# Side-chain swaps in a minibinder for a DjlA domain protein

The target was the co-chaperone DjlA N-terminal domain-containing protein from Alphaproteobacteria.

Target sequence: MPHHQKALSAKETCTLELRFTVWQFVRLMVHLEDSGSLAPPQADLLKVWGDIWQPLDAELAQLSEQDMDAYSDMMMDQDVVIEDATPAQAQAAHKSIVEIMAIMDKAIEAGGEPDHVQDLKFERRELRQLSRKLAYMD

Starting binder sequence: MSDREKVTEAFRIILQLLEAEDLSSEEVMKELRKKFSPEFIRKYIGQISSIYLHFRAYPRRKRAAQ

Predicted complex (target, then binder):
């Protein structure tokens, strides 16, 4: 694949750079793993981004056992960068975030303990910001 | 206590709770509300929720080897 040498060229490809915080990426990938019914583009997303997710998941698990301060630093301060995402991958990620928000909307509508409902509303707002980013930007 | 230190403590509590028993998100959040303000929880709700989901699936397996 000679095009991997394009670092010698001034012209960028038409692919996207997607940036997630570690906690956002965890939320996304866990959703994909836990879903019983993935659309084909979402199943492909789980497979392709699995190369990034599997080592990250293993590292987070190790840190939670051995170094909670480092675990927290990753969840608070680190990003996952997908340098060559395709538009189809960005769309599948967007769809997945919308599905998470829909699940949260059902939980909010069902009600329950008022403080828990408020927590869900704030989490949904965070995910809406991510959804808008995926719909409009690299 | 700094927000970073509070977040680390919250994560430790979630892990401890889920090691003892398979709690729902609502049950875990009820325990966290005993120790942390609503403002703190809502500021970090994304991290807290993601960690709950991550810990629920994974840390229980390590205890099975005891």
């Amino acid at each position: 694949m000679p095009h991997h040498q394009k670092a010698l060229s001034a012209k960028e490809t038409c692919t996207l750079e997607l940036r997630f915080t570690v906690w956002q990426f965890v939320r996304l990938m866990v959703h994909l793993e836990d879903s019983g019914s993935l659309a084909p583009p979402q199943a492909d997303l789980l497979k392709v981004w699995g190369d990034i997710w599997q080592p990250l998941d293993a590292e987070l698990a190790q840190l939670s056992e051995q170094d909670m301060d480092a675990y927290s630093d990753m969840m608070m301060d680190q990003d996952v960068v997908i340098e060559d995402a395709t538009p189809a991958q960005a769309q599948a990620a967007h769809k997945s975030i919308v599905e998470i928000m829909a699940i949260m909307d059902k939980a909010i509508e069902a009600g329950g303990e008022p403080d828990h409902v408020q927590d869900l509303k704030f989490e949904r707002r965070e995910l809406r910001q991510l959804s808008r980013k995926l719909a409009y930007m690299d | 206590m700094s927000d970073r230190e509070k977040v680390t403590e919250a994560f430790r509590i979630i892990l401890q709770l889920l090691e003892a028993e398979d709690l729902s998100s609502e049950e875990v959040m009820k325990e966290l509300r005993k120790k942390f303000s609503p403002e703190f929880i809502r500021k970090y709700i994304g991290q807290i929720s993601s960690i709950y989901l991550h810990f629920r699936a994974y840390p229980r397996r390590k205890r099975a080897a005891q």

All structures and binding outcomes described here were computed, not measured.

## Helix 1 and the target's methionines

The first candidate was Leu15Phe, at a binder leucine that only grazed target Ser64 and Met68. At first look, the swap seemed neutral for predicted binding. The ring lay against both residues and target Glu65, but binder Arg42 lost its salt bridges, perhaps offsetting the gain. The starting design remained the template, the best design so far.

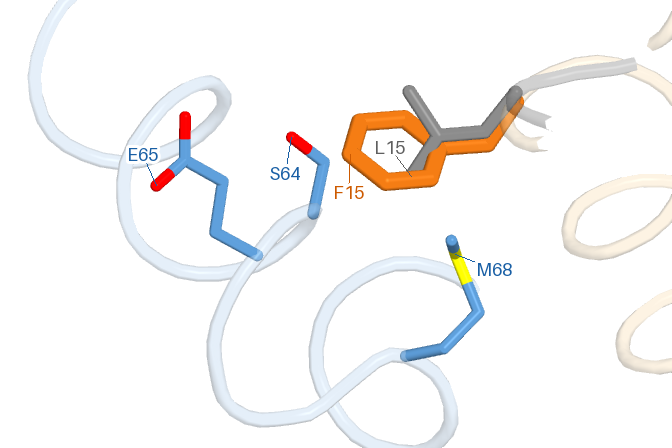
Leu15Phe, with the old side chain in gray, the new one in orange, and target Ser64, Glu65 and Met68 in blue. Throughout, dashed lines are the polar contacts of just the one model drawn; some don't hold up in repeat predictions, and the text doesn't count them.

Phe11Leu came paired with Gly46Asn in helix 3. Phe11 had nestled among target Met68, Tyr71, Ser72 and Met75, while Gly46 just reached target Trp23. For this variant, predicted affinity declined sharply, and no reliable complex emerged. Leucine may have underfilled the ring's space, although the two swaps' effects could not be separated.

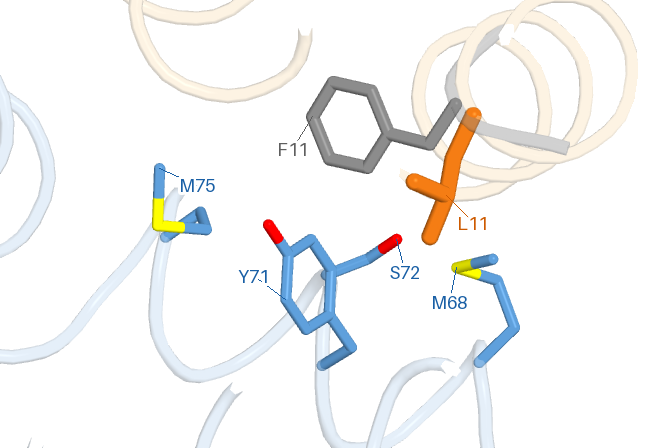
Phe11Leu, overlaid on the template's pose beside target Met68, Tyr71, Ser72 and Met75.

Thr8Tyr replaced a threonine that touched target Met68 and hydrogen-bonded to target Ser72. As a result, computed affinity fell steeply. The binder could not be placed with confidence, plausibly because tyrosine was too bulky for a site that suited a short side chain.

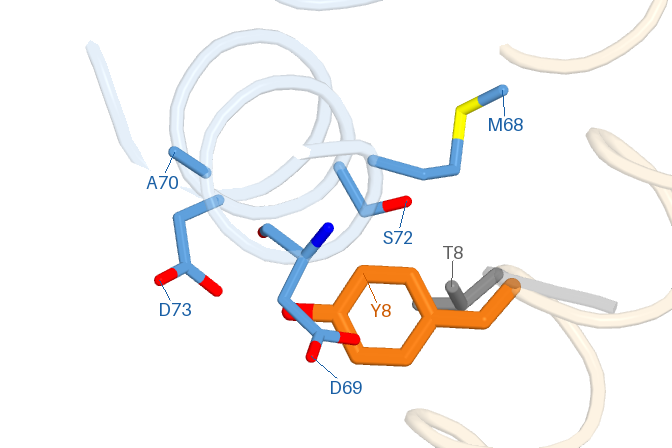
Thr8Tyr, overlaid on the template's pose near target Met68, Asp69, Ser72 and Asp73.

Arg4Asp changed an arginine that formed salt bridges with target Asp73 and Asp77 and leaned on target Met76. With this swap, modelled binding weakened greatly, leaving no dependable pose. Reversing the charge probably turned attraction to the acidic pair into repulsion.

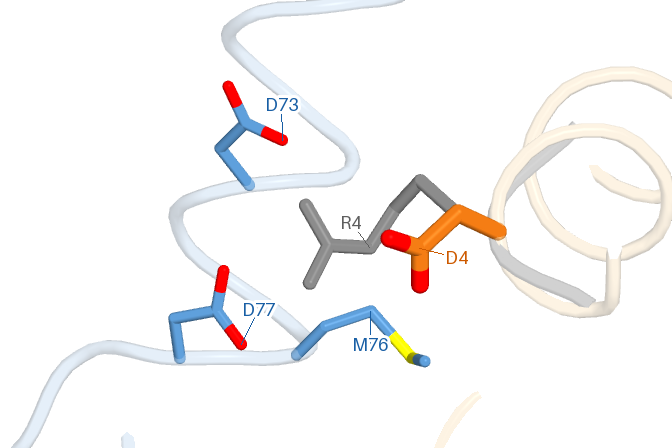
Arg4Asp, overlaid on the template's pose with target Asp73, Met76 and Asp77.

## Along helix 3

Lys62Arg altered a lysine near the binder's end that only brushed target Glu65. In the prediction, the swap seemed to hurt binding badly, and the binder's placement became uncertain. The contacts did not explain so large a loss from a swap that kept the charge.

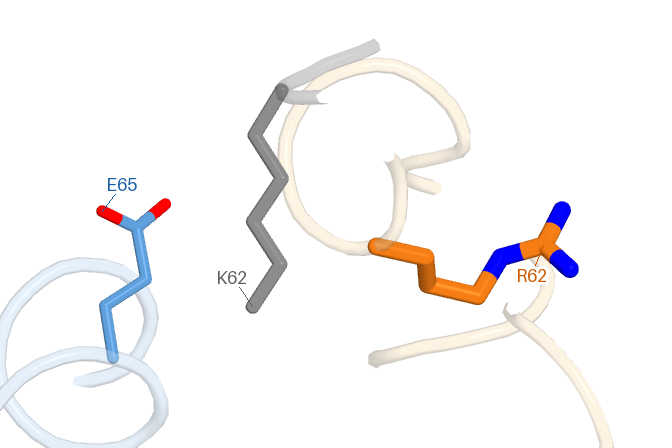
Lys62Arg, overlaid on the template's pose near target Glu65.

His54Trp and Phe55Leu were tried together. His54 had hydrogen-bonded to target Asp57 and touched target Leu60, while Phe55 rested on target Ser64 and Tyr71. For this candidate, expected affinity dropped heavily, with no trustworthy complex to inspect. Crowding by tryptophan, a lost hydrogen bond or reduced packing could each have contributed.

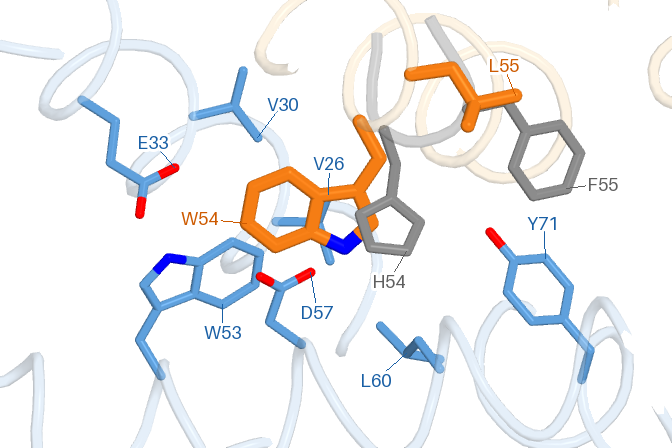
His54Trp and Phe55Leu, overlaid on the template's pose among target residues including Val26, Asp57, Leu60 and Tyr71.

Gln47Arg lengthened a side chain lying against target Trp23 and Met76. After the swap, predicted affinity held. Arginine kept both contacts and added hydrogen bonds to the target backbone at Met75 and Met76. These may only have repaid the cost of displacing water, and the template stayed unchanged.

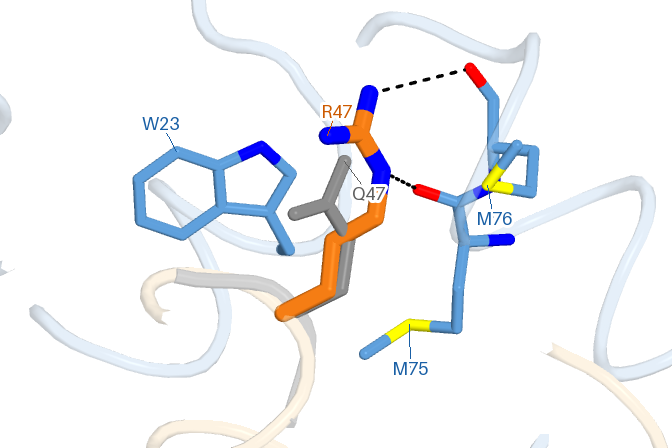
Gln47Arg with target Trp23, Met75 and Met76.

Arg42His replaced an arginine that made salt bridges to target Asp115 and Asp119 and lay across target Gln118 and Phe122. With histidine, computed binding improved, and this candidate became the template. The ring kept that packing and hydrogen-bonded to target Asp119. Binder Glu26 also lost a backbone hydrogen bond and a like-charge encounter, both with target Glu113. A more compact fit and less repulsion may have outweighed the lost bonds.

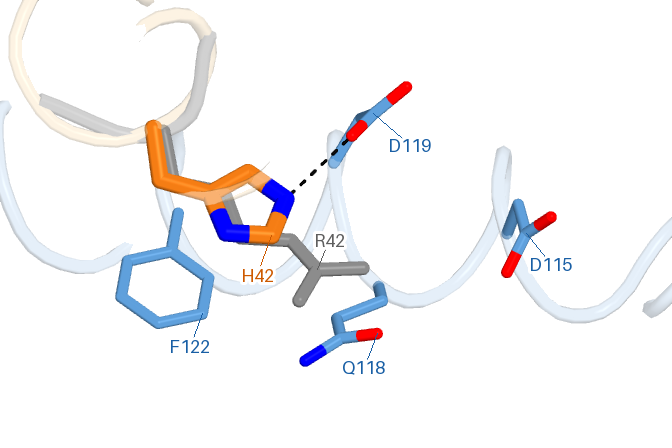
Arg42His with target Asp115, Gln118, Asp119 and Phe122.

## The middle of helix 3

Ser49Gln was combined with Ile51Ala. Ser49 had touched and hydrogen-bonded to target Glu123, and Ile51 had rested on target Tyr71. The pair seemed to help predicted binding, and both joined His42 in the template. Gln49 met target Glu123 without the hydrogen bond, and Ala51 scarcely reached the target. However, binder His54 gained a hydrogen bond to target Tyr71, and binder Arg33 a salt bridge to target Asp115. Trimming position 51 may have let the binder settle closer, but neither swap was tested alone.

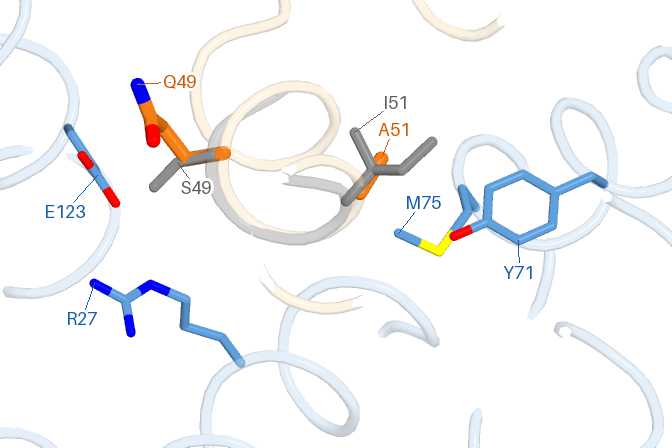
Ser49Gln and Ile51Ala with target Arg27, Tyr71, Met75 and Glu123.

The next candidate carried His42Arg and Ser50Ile. His42 had engaged target Asp119 and Phe122, while Ser50 touched target Trp23 and hydrogen-bonded to its backbone. For this variant, modelled affinity declined. Arg42 kept only the Phe122 contact. Ile50 spread across target Trp23, Val26, Arg27 and Met75 without the hydrogen bond, and binder Leu53 lost touch with Arg27. Removing the histidine could explain the decline, though isoleucine's bulk may have contributed.

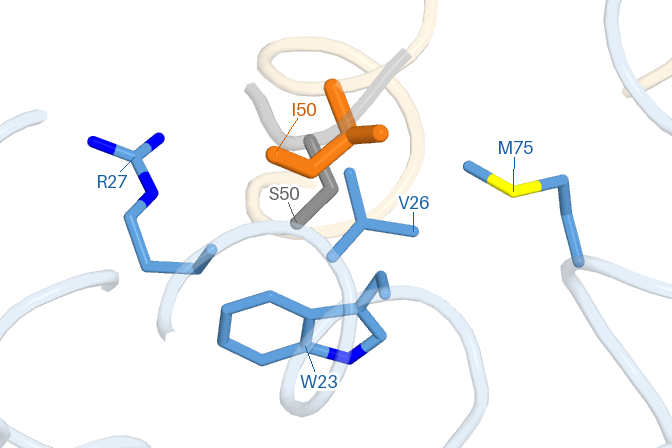
Ser50Ile with target Trp23, Val26, Arg27 and Met75.

Phe55Leu was then tried alone, replacing a ring that now touched target Ser64, Met68 and Tyr71. The resulting affinity was predicted to be about the same. Leucine kept only Tyr71, while binder His54 gained packing against target Ala61 and Tyr71, possibly compensating. This pointed to His54Trp as the likelier cause of the earlier pair's loss, although the template had since changed.

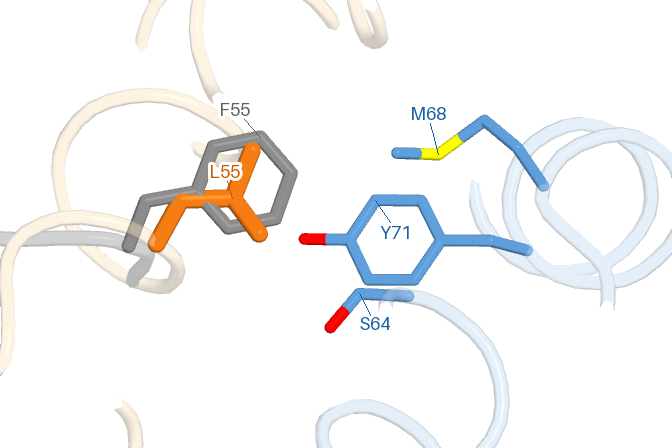
Phe55Leu with target Ser64, Met68 and Tyr71.

Ser50Ala removed the hydroxyl that bonded to the backbone of target Trp23. With alanine, computed binding held steady. The methyl group still touched Trp23, suggesting that a small side chain sufficed even without the hydrogen bond.

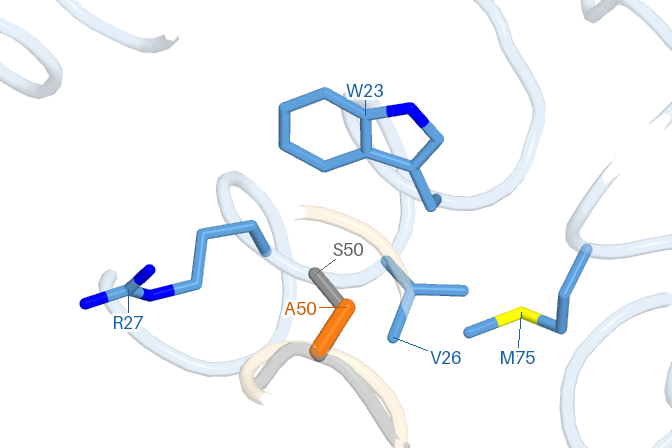
Ser50Ala with target Trp23, Val26, Arg27 and Met75.

Gly46Tyr put a ring where glycine had only skimmed target Trp23. The swap appeared to hurt predicted binding, even though tyrosine reached target Trp23, Glu126 and Leu127. Binder Arg4 lost its packing against target Asp73, so the ring may have shifted the binder, but the contacts gave no clear explanation.

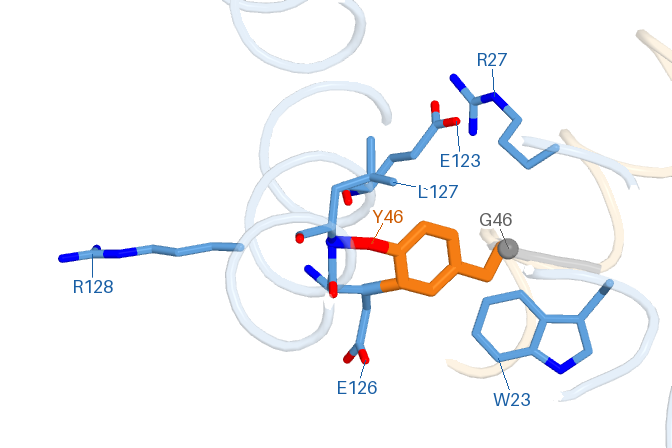
Gly46Tyr among target residues including Trp23, Glu126 and Leu127.

Gln47Pro revisited the glutamine resting on target Trp23 and Met76. Following this swap, expected affinity was essentially unchanged. Proline kept both contacts, as arginine had, so packing seemed to matter more here than polarity. Proline often disrupts helices, but may have been tolerated this early in helix 3.

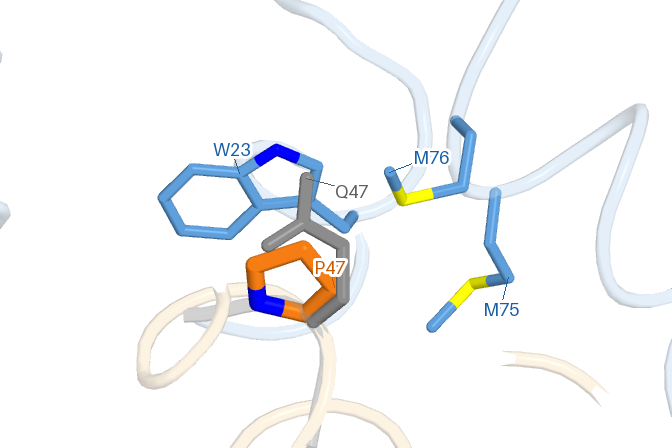
Gln47Pro with target Trp23, Met75 and Met76.

## Helix 2 and the length of helix 3

Ser50Ala returned alongside Ala57Met. Ser50 had bonded to the backbone of target Trp23, whereas Ala57 had no consistent partner. With both swaps, modelled binding stayed level. Ala50 still touched Trp23, and Met57 reached target Val30 and Glu33. That added contact may have been too exposed to repay ordering a flexible side chain.

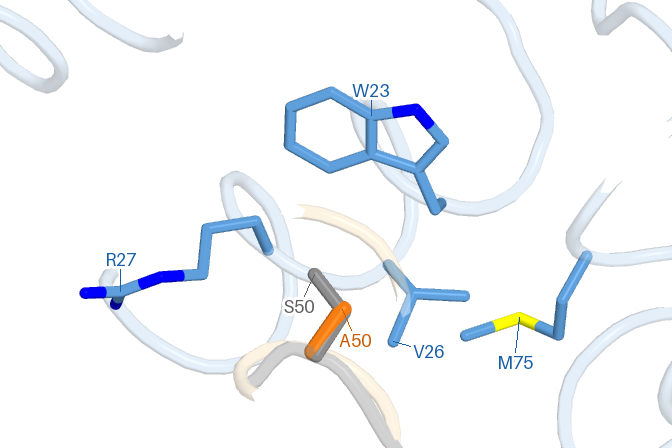
Ser50Ala, one of the paired swaps, with target Trp23, Val26, Arg27 and Met75.

Met29Leu changed a helix 2 methionine in glancing contact with target Asp119. The prediction suggested a binding-neutral swap. Leucine sat against Asp119, and binder Gln49 gained a hydrogen bond to target Glu123. A hydrocarbon side chain probably had little to gain beside a carboxylate.

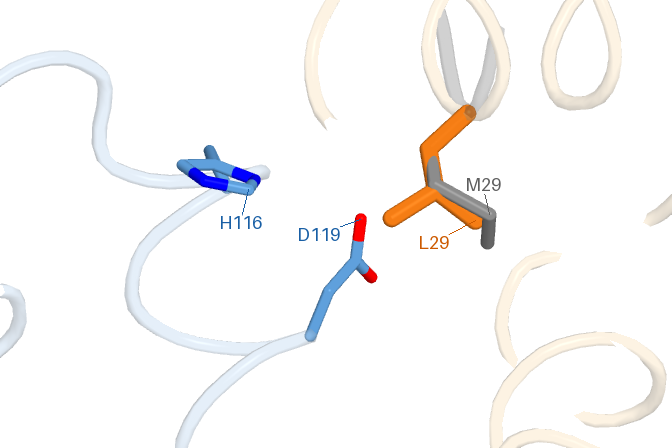
Met29Leu with target His116 and Asp119.

Gln47Pro and Phe55Leu were then combined. Gln47 had touched target Trp23 and Met76, and Phe55 target Ser64, Met68 and Tyr71. For the double variant, predicted affinity held steady. Pro47 kept both partners and Leu55 only Tyr71, just as each had alone, suggesting that the sites acted largely independently.

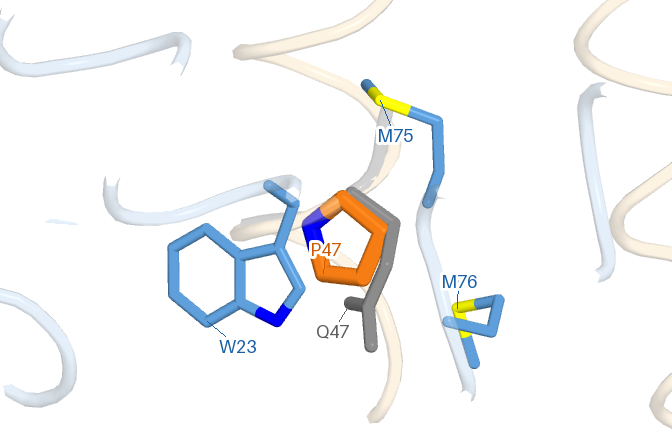
Gln47Pro, one of the paired swaps, with target Trp23, Met75 and Met76.

## The whole interface

The best design carried Arg42His, Ser49Gln and Ile51Ala. It was predicted to bind far better than the start, with a confidently modelled interface.

Final binder sequence: MSDREKVTEAFRIILQLLEAEDLSSEEVMKELRKKFSPEFIHKYIGQIQSAYLHFRAYPRRKRAAQ

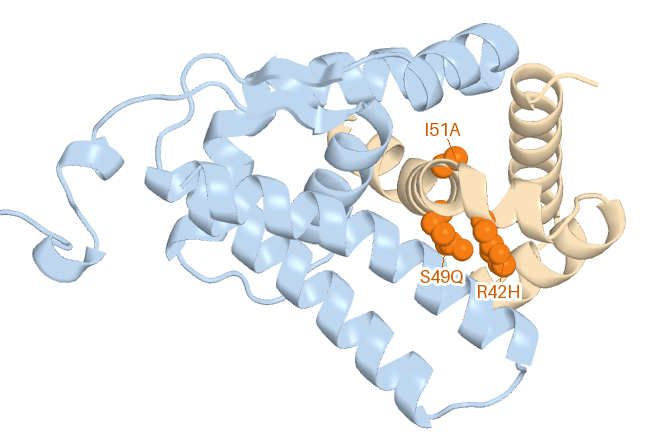
The final complex, with the target in pale blue, the binder in pale orange and the side chains that differ from the start as orange spheres.

On binder helix 1, the predictions favored a positive Arg4 facing target Asp73 and Asp77, a small polar Thr8 beside target Ser72, and probably an aromatic Phe11 among target Met68, Tyr71 and Met75. On helix 3, they favored histidine at 42 against target Asp119 and Phe122, Gln49 together with Ala51, and probably His54 bonding to target Asp57 and Tyr71. Binder Arg33, Arg60 and Arg61 met further acidic target residues, though none was varied.

Elsewhere the binder had latitude: position 47 accepted glutamine, arginine or proline, 50 serine or alanine, and 55 phenylalanine or leucine. Extra contact at 15, 29 or 57 brought no evident gain. The predictions argued against a negative charge at 4, bulky rings at 8 or 46, probably tryptophan at 54, and, for unexplained reasons, arginine at 62.